Minibinder edits against a bacterial DUF7768 domain-containing protein

Target sequence: MNITKTNETNIEQKKSEEKKIVFICSPFAGDIEGNTERARRYGRFAVTKNAIPIIPHLMYPQFLCEDEPEERKLGLAMGLVLLSKCQELWVFGGKVTSGMAVEIDKAKSVNMPIRYFDTHCKPVGGMR

Starting binder sequence (66 residues): SEPRLSPEQREKILEMIRKKFGEDAVRGFRALVKMVGDEDTANALYAAAFNVLKDDPEFRKKFGLN

Predicted starting complex, target first:
Amino acid sequence: MNITKTNETNIEQKKSEEKKIVFICSPFAGDIEGNTERARRYGRFAVTKNAIPIIPHLMYPQFLCEDEPEERKLGLAMGLVLLSKCQELWVFGGKVTSGMAVEIDKAKSVNMPIRYFDTHCKPVGGMR
Amino acid sequence: SEPRLSPEQREKILEMIRKKFGEDAVRGFRALVKMVGDEDTANALYAAAFNVLKDDPEFRKKFGLN
């Protein structure tokens, strides 16, 4: 087996082929229709940046009811598990809901890079 | 780290998801576990579900908790 002889080339190829897995952190509750449409745009934006977006609030409502407290709790818990597999947390918009705060706090606790964007996917200064 | 959940414990968790949240929820949960693919993440998903369910009296009885 000769793959170890080309480790330098293989490492560079792996690096260029490995996309970042990013967690999309944005509002859902309240204006559900508007927030869903915005989340779709954030997902597309991540793809244009060669990232793999994880968007639990587009996925979980397909089989969980957001306004049932126990189901919301399960969705948040599963979301935190998925967050732990992501490389970065991307926060969109200026508003931080209670669910978003849990995700941001978790990312901070594990020193995950956090990037902030406005609702038009423009980078904004990081929160301190 | 999360405790390793046995296949028997995982089935109890799935049955309680079905009972409390319905068939669509258990199908969605199973699909998510299959999609993540690796055992550590799969176990973490089951542990997360256990933590949500652990205060339910019927679940506690089924799982042998007090």
């Amino acid at each position: 087996m000769n793959i170890t002889k080309t480790n330098e080339t293989n490492i560079e190829q792996k690096k260029s082929e490995e996309k970042k897995i990013v967690f999309i952190c944005s509002p859902f509750a309240g204006d559900i229709e508007g927030n869903t449409e915005r989340a779709r745009r954030y997902g597309r934006f991540a793809v244009t940046k060669n990232a793999i977006p994880i968007i639990p609030h587009l996925m979980y409502p397909q089989f969980l009811c957001e306004d049932e407290p126990e189901e919301r709790k399960l969705g948040l818990a599963m979301g935190l598990v998925l967050l732990s597999k992501c490389q970065e947390l991307w926060v969109f918009g200026g508003k931080v809901t209670s669910g978003m705060a849990v995700e941001i706090d978790k990312a901070k606790s594990v020193n995950m890079p956090i990037r902030y964007f406005d609702t038009h996917c423009k980078p904004v200064g990081g929160m301190r | 780290s999360e405790p390793r959940l046995s296949p028997e414990q995982r089935e109890k968790i799935l049955e309680m998801i079905r009972k409390k949240f319905g068939e669509d929820a258990v199908r969605g949960f199973r699909a998510l576990v299959k999609m993540v693919g690796d055992e550590d993440t799969a176990n973490a998903l089951y542990a997360a579900a256990f933590n949500v369910l652990k205060d339910d009296p019927e679940f506690r009885k089924k799982f042998g908790l007090n």

The site on the target was mostly helical. Its nonpolar residues included Met59, Tyr60, Phe63, Leu74, Ala77, Met78, Val81 and Leu82, along with Leu64 in a loop, and its polar or charged residues included Gln62, Glu70, Glu71, Lys73 and Lys85. All structures and outcomes described here were computed from models of the binding interface, and none was measured.

In the starting design, Phe21 on the binder's first helix lay against target Glu70, Glu71 and Leu74. The second helix contributed Phe29 and Leu32, both of which met target Met78. From the third helix, Ala44, Leu45, Ala48 and Val52 covered the target's surface from Val81 to Lys73, while binder Asp38 and Thr41 made polar contacts with target Lys85. Each mutant was made from the best design up to that point, called the template, and compared with it.

1. Introducing M35S was predicted to lower binding to the target. Met35, on the binder's second helix, had no consistent contact with the target, yet with serine there the binder could no longer be placed with confidence. Lost contacts therefore did not explain the result. Serine is small, polar and less favorable in a helix than methionine, so the edit may have weakened the binder's own structure. The starting design remained the template.

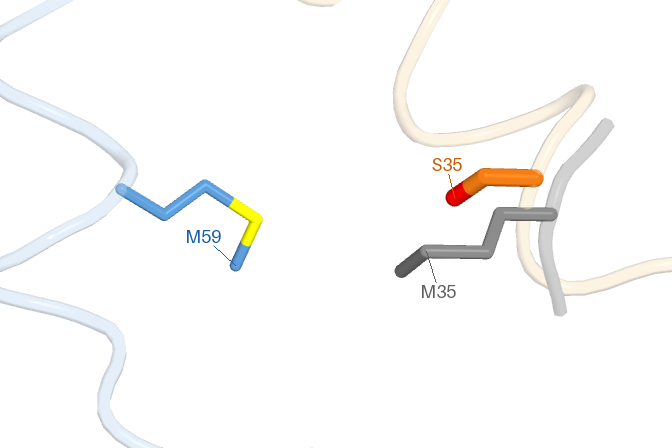
The M35S edit near target Met59, with the old side chain in gray, the new one in orange and the target in blue. The close-ups each come from a single predicted structure, whose polar contacts are dashed; the text counts only contacts that most of the models share.

2. L45H was a large predicted regression from the template. Leu45, on the third helix, had rested against target Met78 and Val81, and the histidine mutant gave no reliable model of the complex. Both target side chains are nonpolar and offer little to the hydrogen-bonding nitrogens of a histidine ring. Burying that ring probably carried a cost that leucine avoided, and Leu45 was kept.

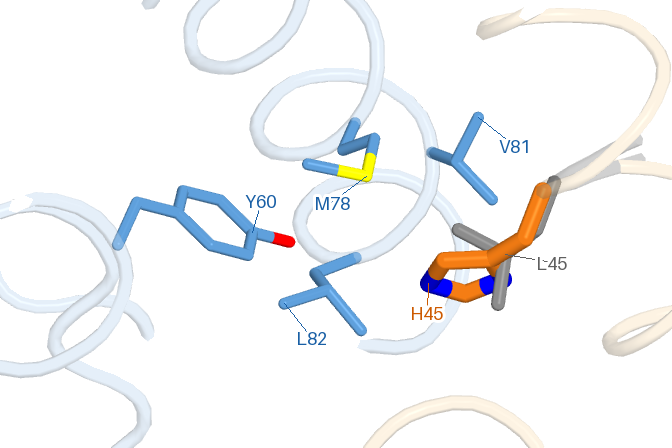
The L45H edit with target Tyr60, Met78, Val81 and Leu82.

3. Versus the template, the F21Q mutant was predicted to be a much weaker binder. The ring of Phe21 had lain across target Glu70, Glu71 and Leu74, whereas with glutamine the binder's position became uncertain. Neighboring glutamates can make a site look polar, but their side chains begin with nonpolar carbons. Together with Leu74, these probably formed a surface poorly suited to an amide, so the edit was dropped.

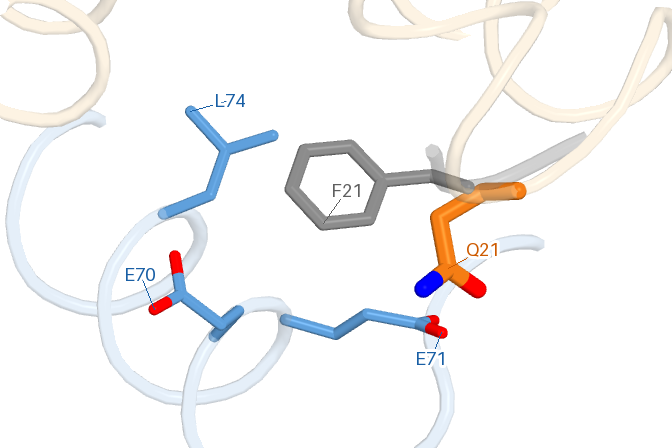
The F21Q mutant laid onto the earlier design's pose, with target Glu70, Glu71 and Leu74.

4. With L32A, the predicted affinity of the binder for the target fell. Leu32 had reached from the second helix to target Tyr60, Met78 and Leu82, and the alanine mutant had no well-defined bound arrangement. Alanine suits a helix, but its single methyl group cannot span the same distance. The likely cost was an unfilled space among these hydrophobic residues, and the template kept its leucine.

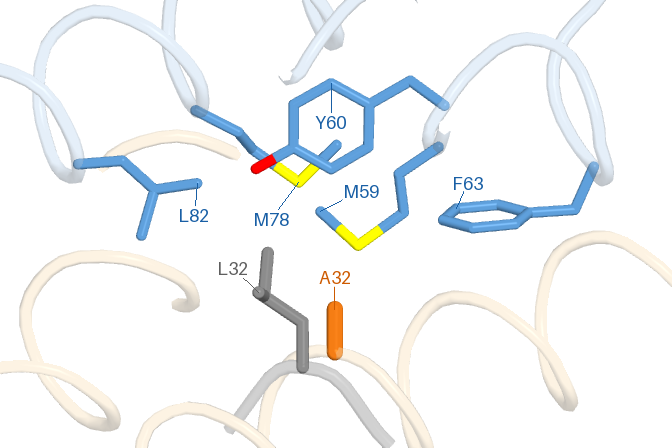
The L32A edit with target Met59, Tyr60, Phe63, Met78 and Leu82.

5. According to the prediction, F29S made the binder far worse at holding the target. Phe29, also on the second helix, had pressed against target Met78, and no trustworthy complex emerged once it became serine. Aromatic rings pack well on the polarizable sulfur and neighboring carbons of methionine. A small hydroxyl side chain presumably gave up that fit, and perhaps some packing within the binder too. Phe29 stayed.

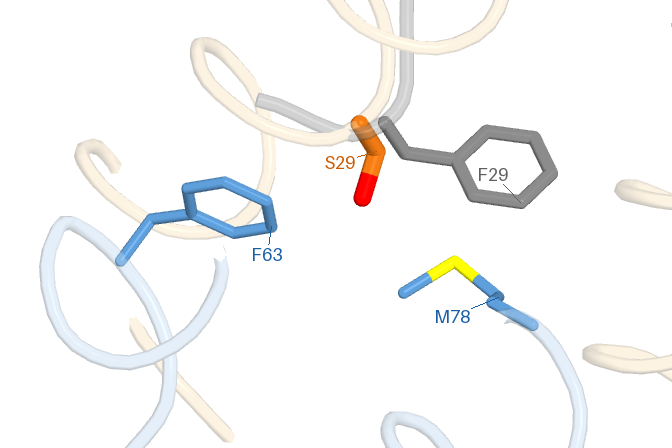
The F29S edit with target Phe63 and Met78.

6. For predicted binding to the target, D24K was beneficial. Asp24, early in the second helix, had only grazed target Phe63, while the new lysine packed against it. Aspartate holds its negative charge close to the backbone, whereas lysine has a long hydrocarbon stem that can lie on an aromatic ring and leave its charge in water. That reach plausibly explained the gain, although the reversed charge may also have helped. The D24K mutant became the template.

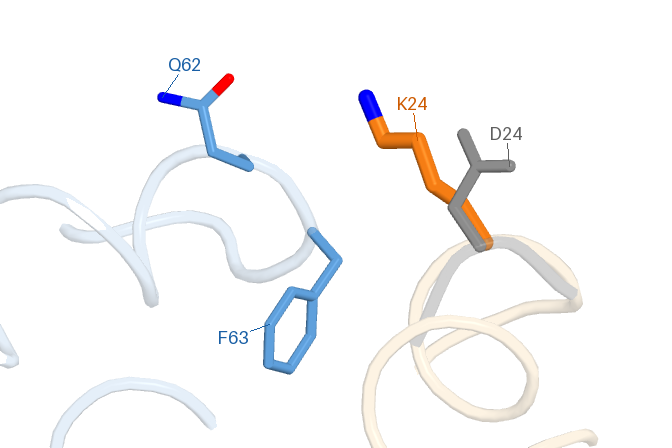
The D24K edit with target Gln62 and Phe63.

7. Introducing G28Y was predicted to lower binding sharply. Gly28 sat one helical turn beyond binder Lys24 and made only glancing contact with target Phe63. With tyrosine in its place, the binder did not settle into a dependable position. An aromatic pairing with Phe63 might look attractive, but a glycine at an interface often marks a spot with little room for a side chain. Crowding was the likely problem, and the edit was discarded.

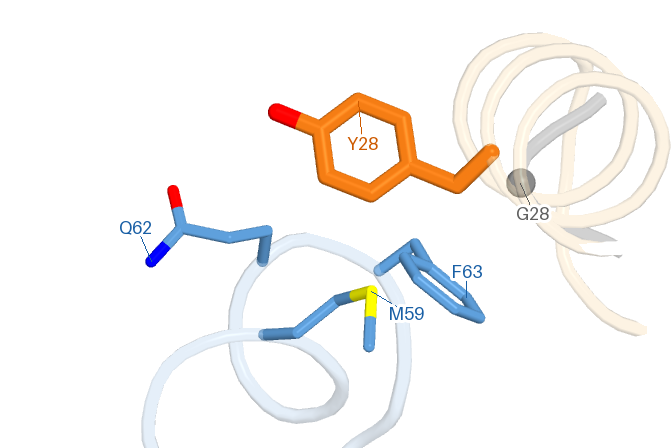
The G28Y edit with target Met59, Gln62 and Phe63.

8. T41K marked a steep predicted decline from the template. Thr41, on the third helix, had been in contact with target Lys85, and the lysine mutant could not be modelled on the target with confidence. The edit put a long, positively charged side chain beside another of the same kind. Repulsion, extra bulk or competition for nearby binder Asp38 could each have contributed. Threonine was retained.

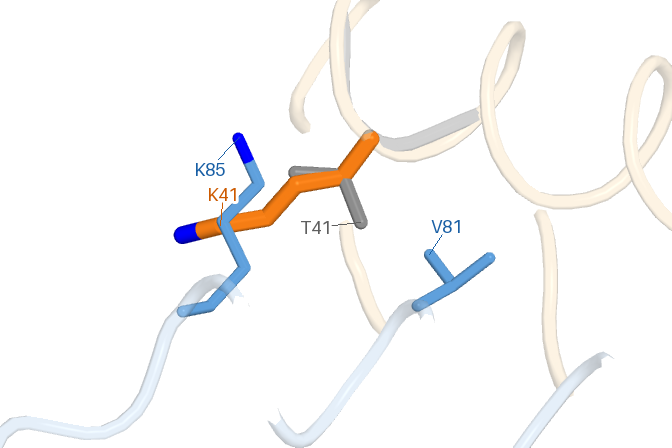
The T41K mutant laid onto the earlier design's pose, with target Val81 and Lys85.

9. Versus the template, the M35E mutant was expected to bind much more weakly. In this template, binder Met35 just brushed target Met59, and with glutamate the bound arrangement was unresolved. So faint a contact could hardly account for so large a loss. Glutamate is comfortable in helices, so taken with M35S, the result suggested that polarity itself was unwelcome here, whether beside Met59 or against the rest of the binder. Met35 remained.

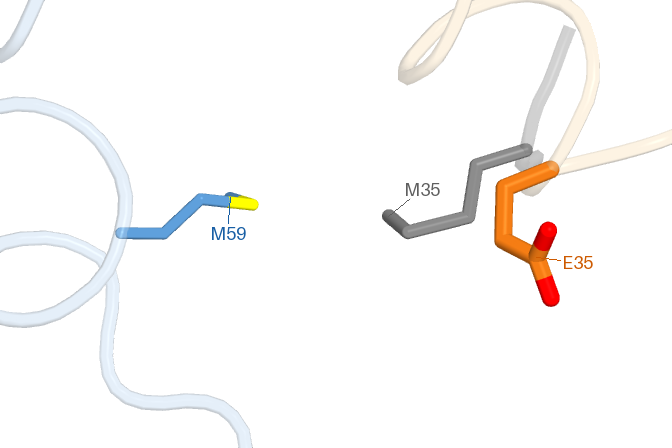
The M35E edit with target Met59.

10. With K24S, the computed affinity for the target dropped. Binder Lys24 had lain against target Phe63, but serine scarcely reached the ring, much like the original aspartate. Serine carries no negative charge, so simply removing the aspartate's charge did not appear to reproduce the benefit of D24K. The length of lysine, possibly together with its positive charge, seemed to matter, and Lys24 was carried forward.

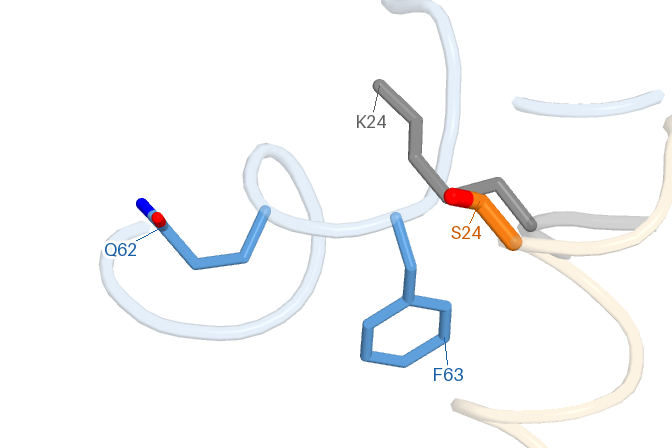
The K24S edit with target Gln62 and Phe63.

11. According to the prediction, M35L left the binder about as good at holding the target as before. The faint contact between binder Met35 and target Met59 gave way to no lasting contact for leucine, at no evident cost. Leucine was tolerated where serine and glutamate were not, which suggested that position 35 needed hydrophobic bulk more than any particular contact with the target. With nothing gained, the template kept methionine.

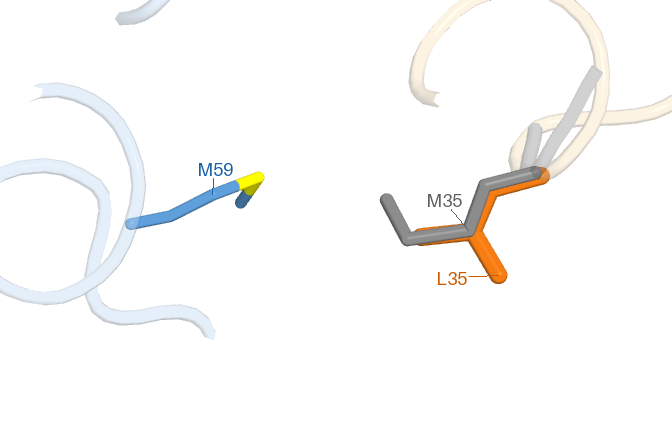
The M35L edit with target Met59.

12. For predicted binding to the target, V52Y was strongly detrimental. Val52, on the third helix, had fitted against target Lys73 and Leu74, and the tyrosine mutant yielded no convincing placement. Valine is compact enough to sit between closely approaching helices. The much longer, rigid tyrosine probably could not be accommodated without pushing them apart, and the edit was not kept.

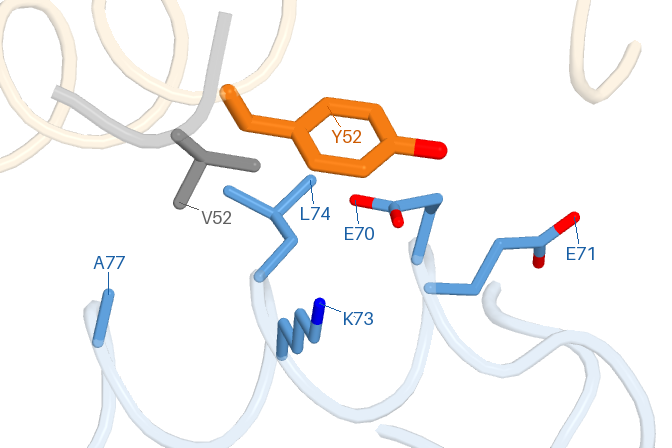
The V52Y edit with target Glu70, Glu71, Lys73, Leu74 and Ala77.

13. Introducing G28A was predicted to reduce binding severely. As with tyrosine, the light touch of binder Gly28 on target Phe63 was replaced by an uncertain complex. Alanine adds only a methyl group and normally stabilizes a helix relative to glycine, so helix stability was an unlikely cause. The two substitutions together suggested that the backbone passed too close to Phe63 to leave room for even a small side chain. Gly28 stayed.

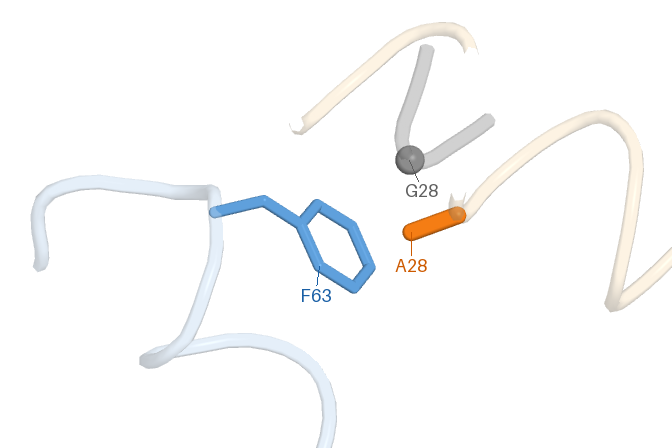
The G28A edit with target Phe63.

14. F21Y was a major predicted setback relative to the template. Tyrosine lay against target Glu70, Glu71 and Leu74 just as binder Phe21 had, so the contacts did not explain the loss. The only chemical difference was a hydroxyl at the tip of the ring. It may have been crowded, or shielded from water without a good hydrogen-bond partner, which would agree with the poor result for polar glutamine. The template was unchanged.

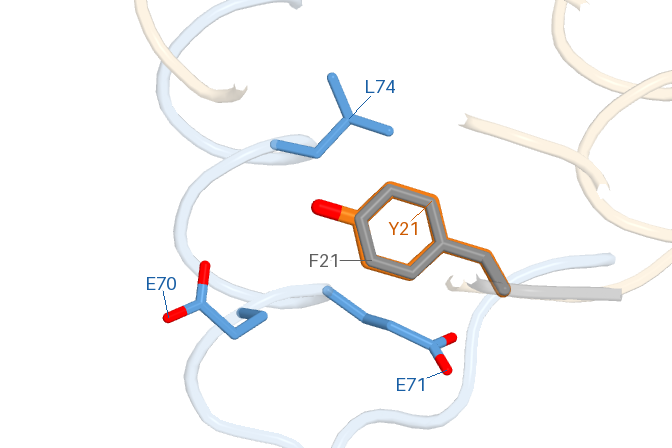
The F21Y edit with target Glu70, Glu71 and Leu74.

15. Versus the template, the F21L mutant was predicted to be by far the weaker binder. Leucine kept the contact with target Glu71 but lost those with Glu70 and Leu74. Next to it, binder Lys20 also lost its salt bridge to target Glu70. Being nonpolar was evidently not enough at position 21: the shorter, branched leucine probably lacked the reach to cover this surface and hold its neighbor in place. The edit was dropped.

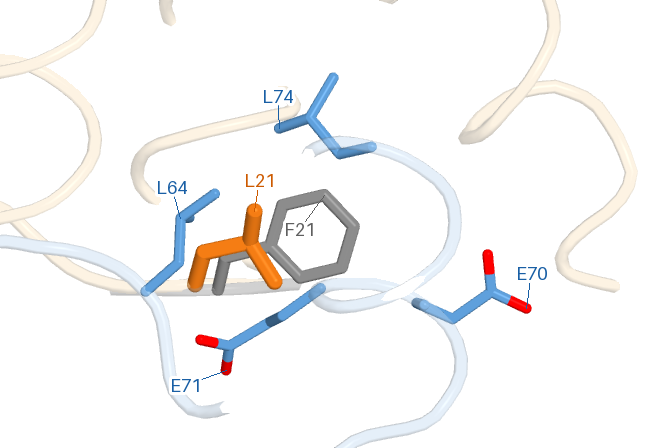
The F21L edit with target Leu64, Glu70, Glu71 and Leu74.

16. With A25K, the predicted affinity fell steeply. Ala25, on the second helix, had made marginal contact with target Phe63 and Leu64, and the lysine mutant had no dependable bound model. Although lysine had helped at the adjacent position 24, consecutive helix residues point about 100 degrees apart. Position 25 probably faced a tighter, more nonpolar space that could not take a long, charged side chain. Alanine was kept.

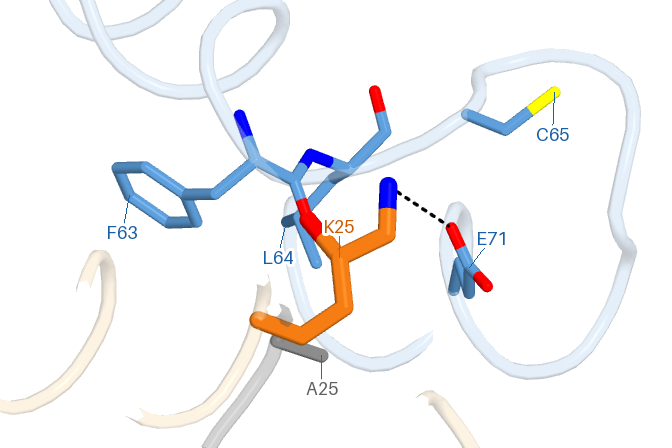
The A25K edit with target Phe63, Leu64, Cys65 and Glu71.

17. According to the prediction, F21M made the binder better at holding the target. Methionine kept the contacts of Phe21 with target Glu70, Glu71 and Leu74, while binder Val52 lost its contact with Leu74, so the contacts alone did not account for the gain. Methionine is less polar than glutamine, lacks the hydroxyl of tyrosine and extends farther than leucine. Its flexibility may have let it follow this surface more closely than a rigid ring could. This mutant became the template.

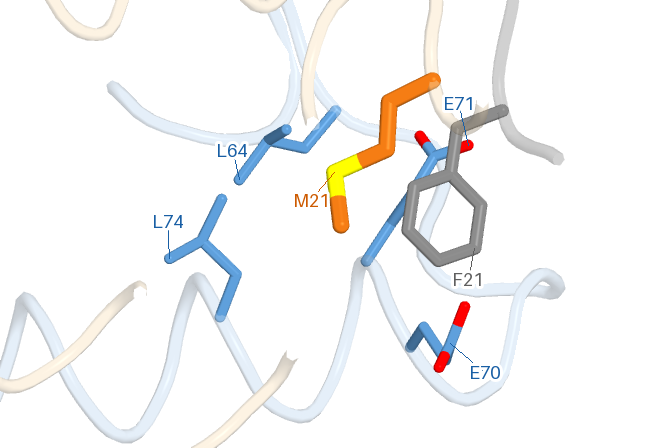
The F21M edit with target Leu64, Glu70, Glu71 and Leu74.

The best design overall carried D24K and F21M. It was predicted to bind far better than the starting design, and its interface was modelled with confidence.

Final binder sequence: SEPRLSPEQREKILEMIRKKMGEKAVRGFRALVKMVGDEDTANALYAAAFNVLKDDPEFRKKFGLN

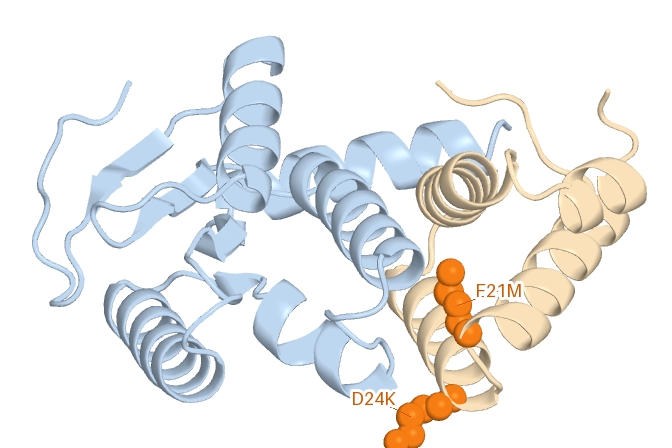
The whole final complex, with the target in pale blue, the binder in pale orange and the side chains that differ from the start as orange spheres.

The predictions favored a hydrophobic center, with binder Phe29, Leu32 and Leu45 gathered on target Met78. Leu32 also reached target Met59, Tyr60 and Leu82, and Leu45 reached Val81. Small or polar replacements in this group fared poorly. Binder Ala44 and Ala48, never varied, lay against target Val81 and Ala77. At position 21, a long nonpolar side chain covering target Glu70, Glu71 and Leu74 was preferred, methionine most of all, while position 24 did best with lysine lying on target Phe63. Position 35 favored methionine or leucine despite having little contact with the target.

At the edges, the best model paired opposite charges, binder Lys20 with target Glu70 and binder Asp38 with target Lys85, and binder Thr41 hydrogen-bonded to Lys85 as well. The predictions argued against lysine at position 41, polar groups at 21, 35 and 45, and shorter side chains at 24, 29 and 32. They also argued against adding bulk where the fit seemed close, favoring alanine at 25, glycine at 28 and a compact valine at 52.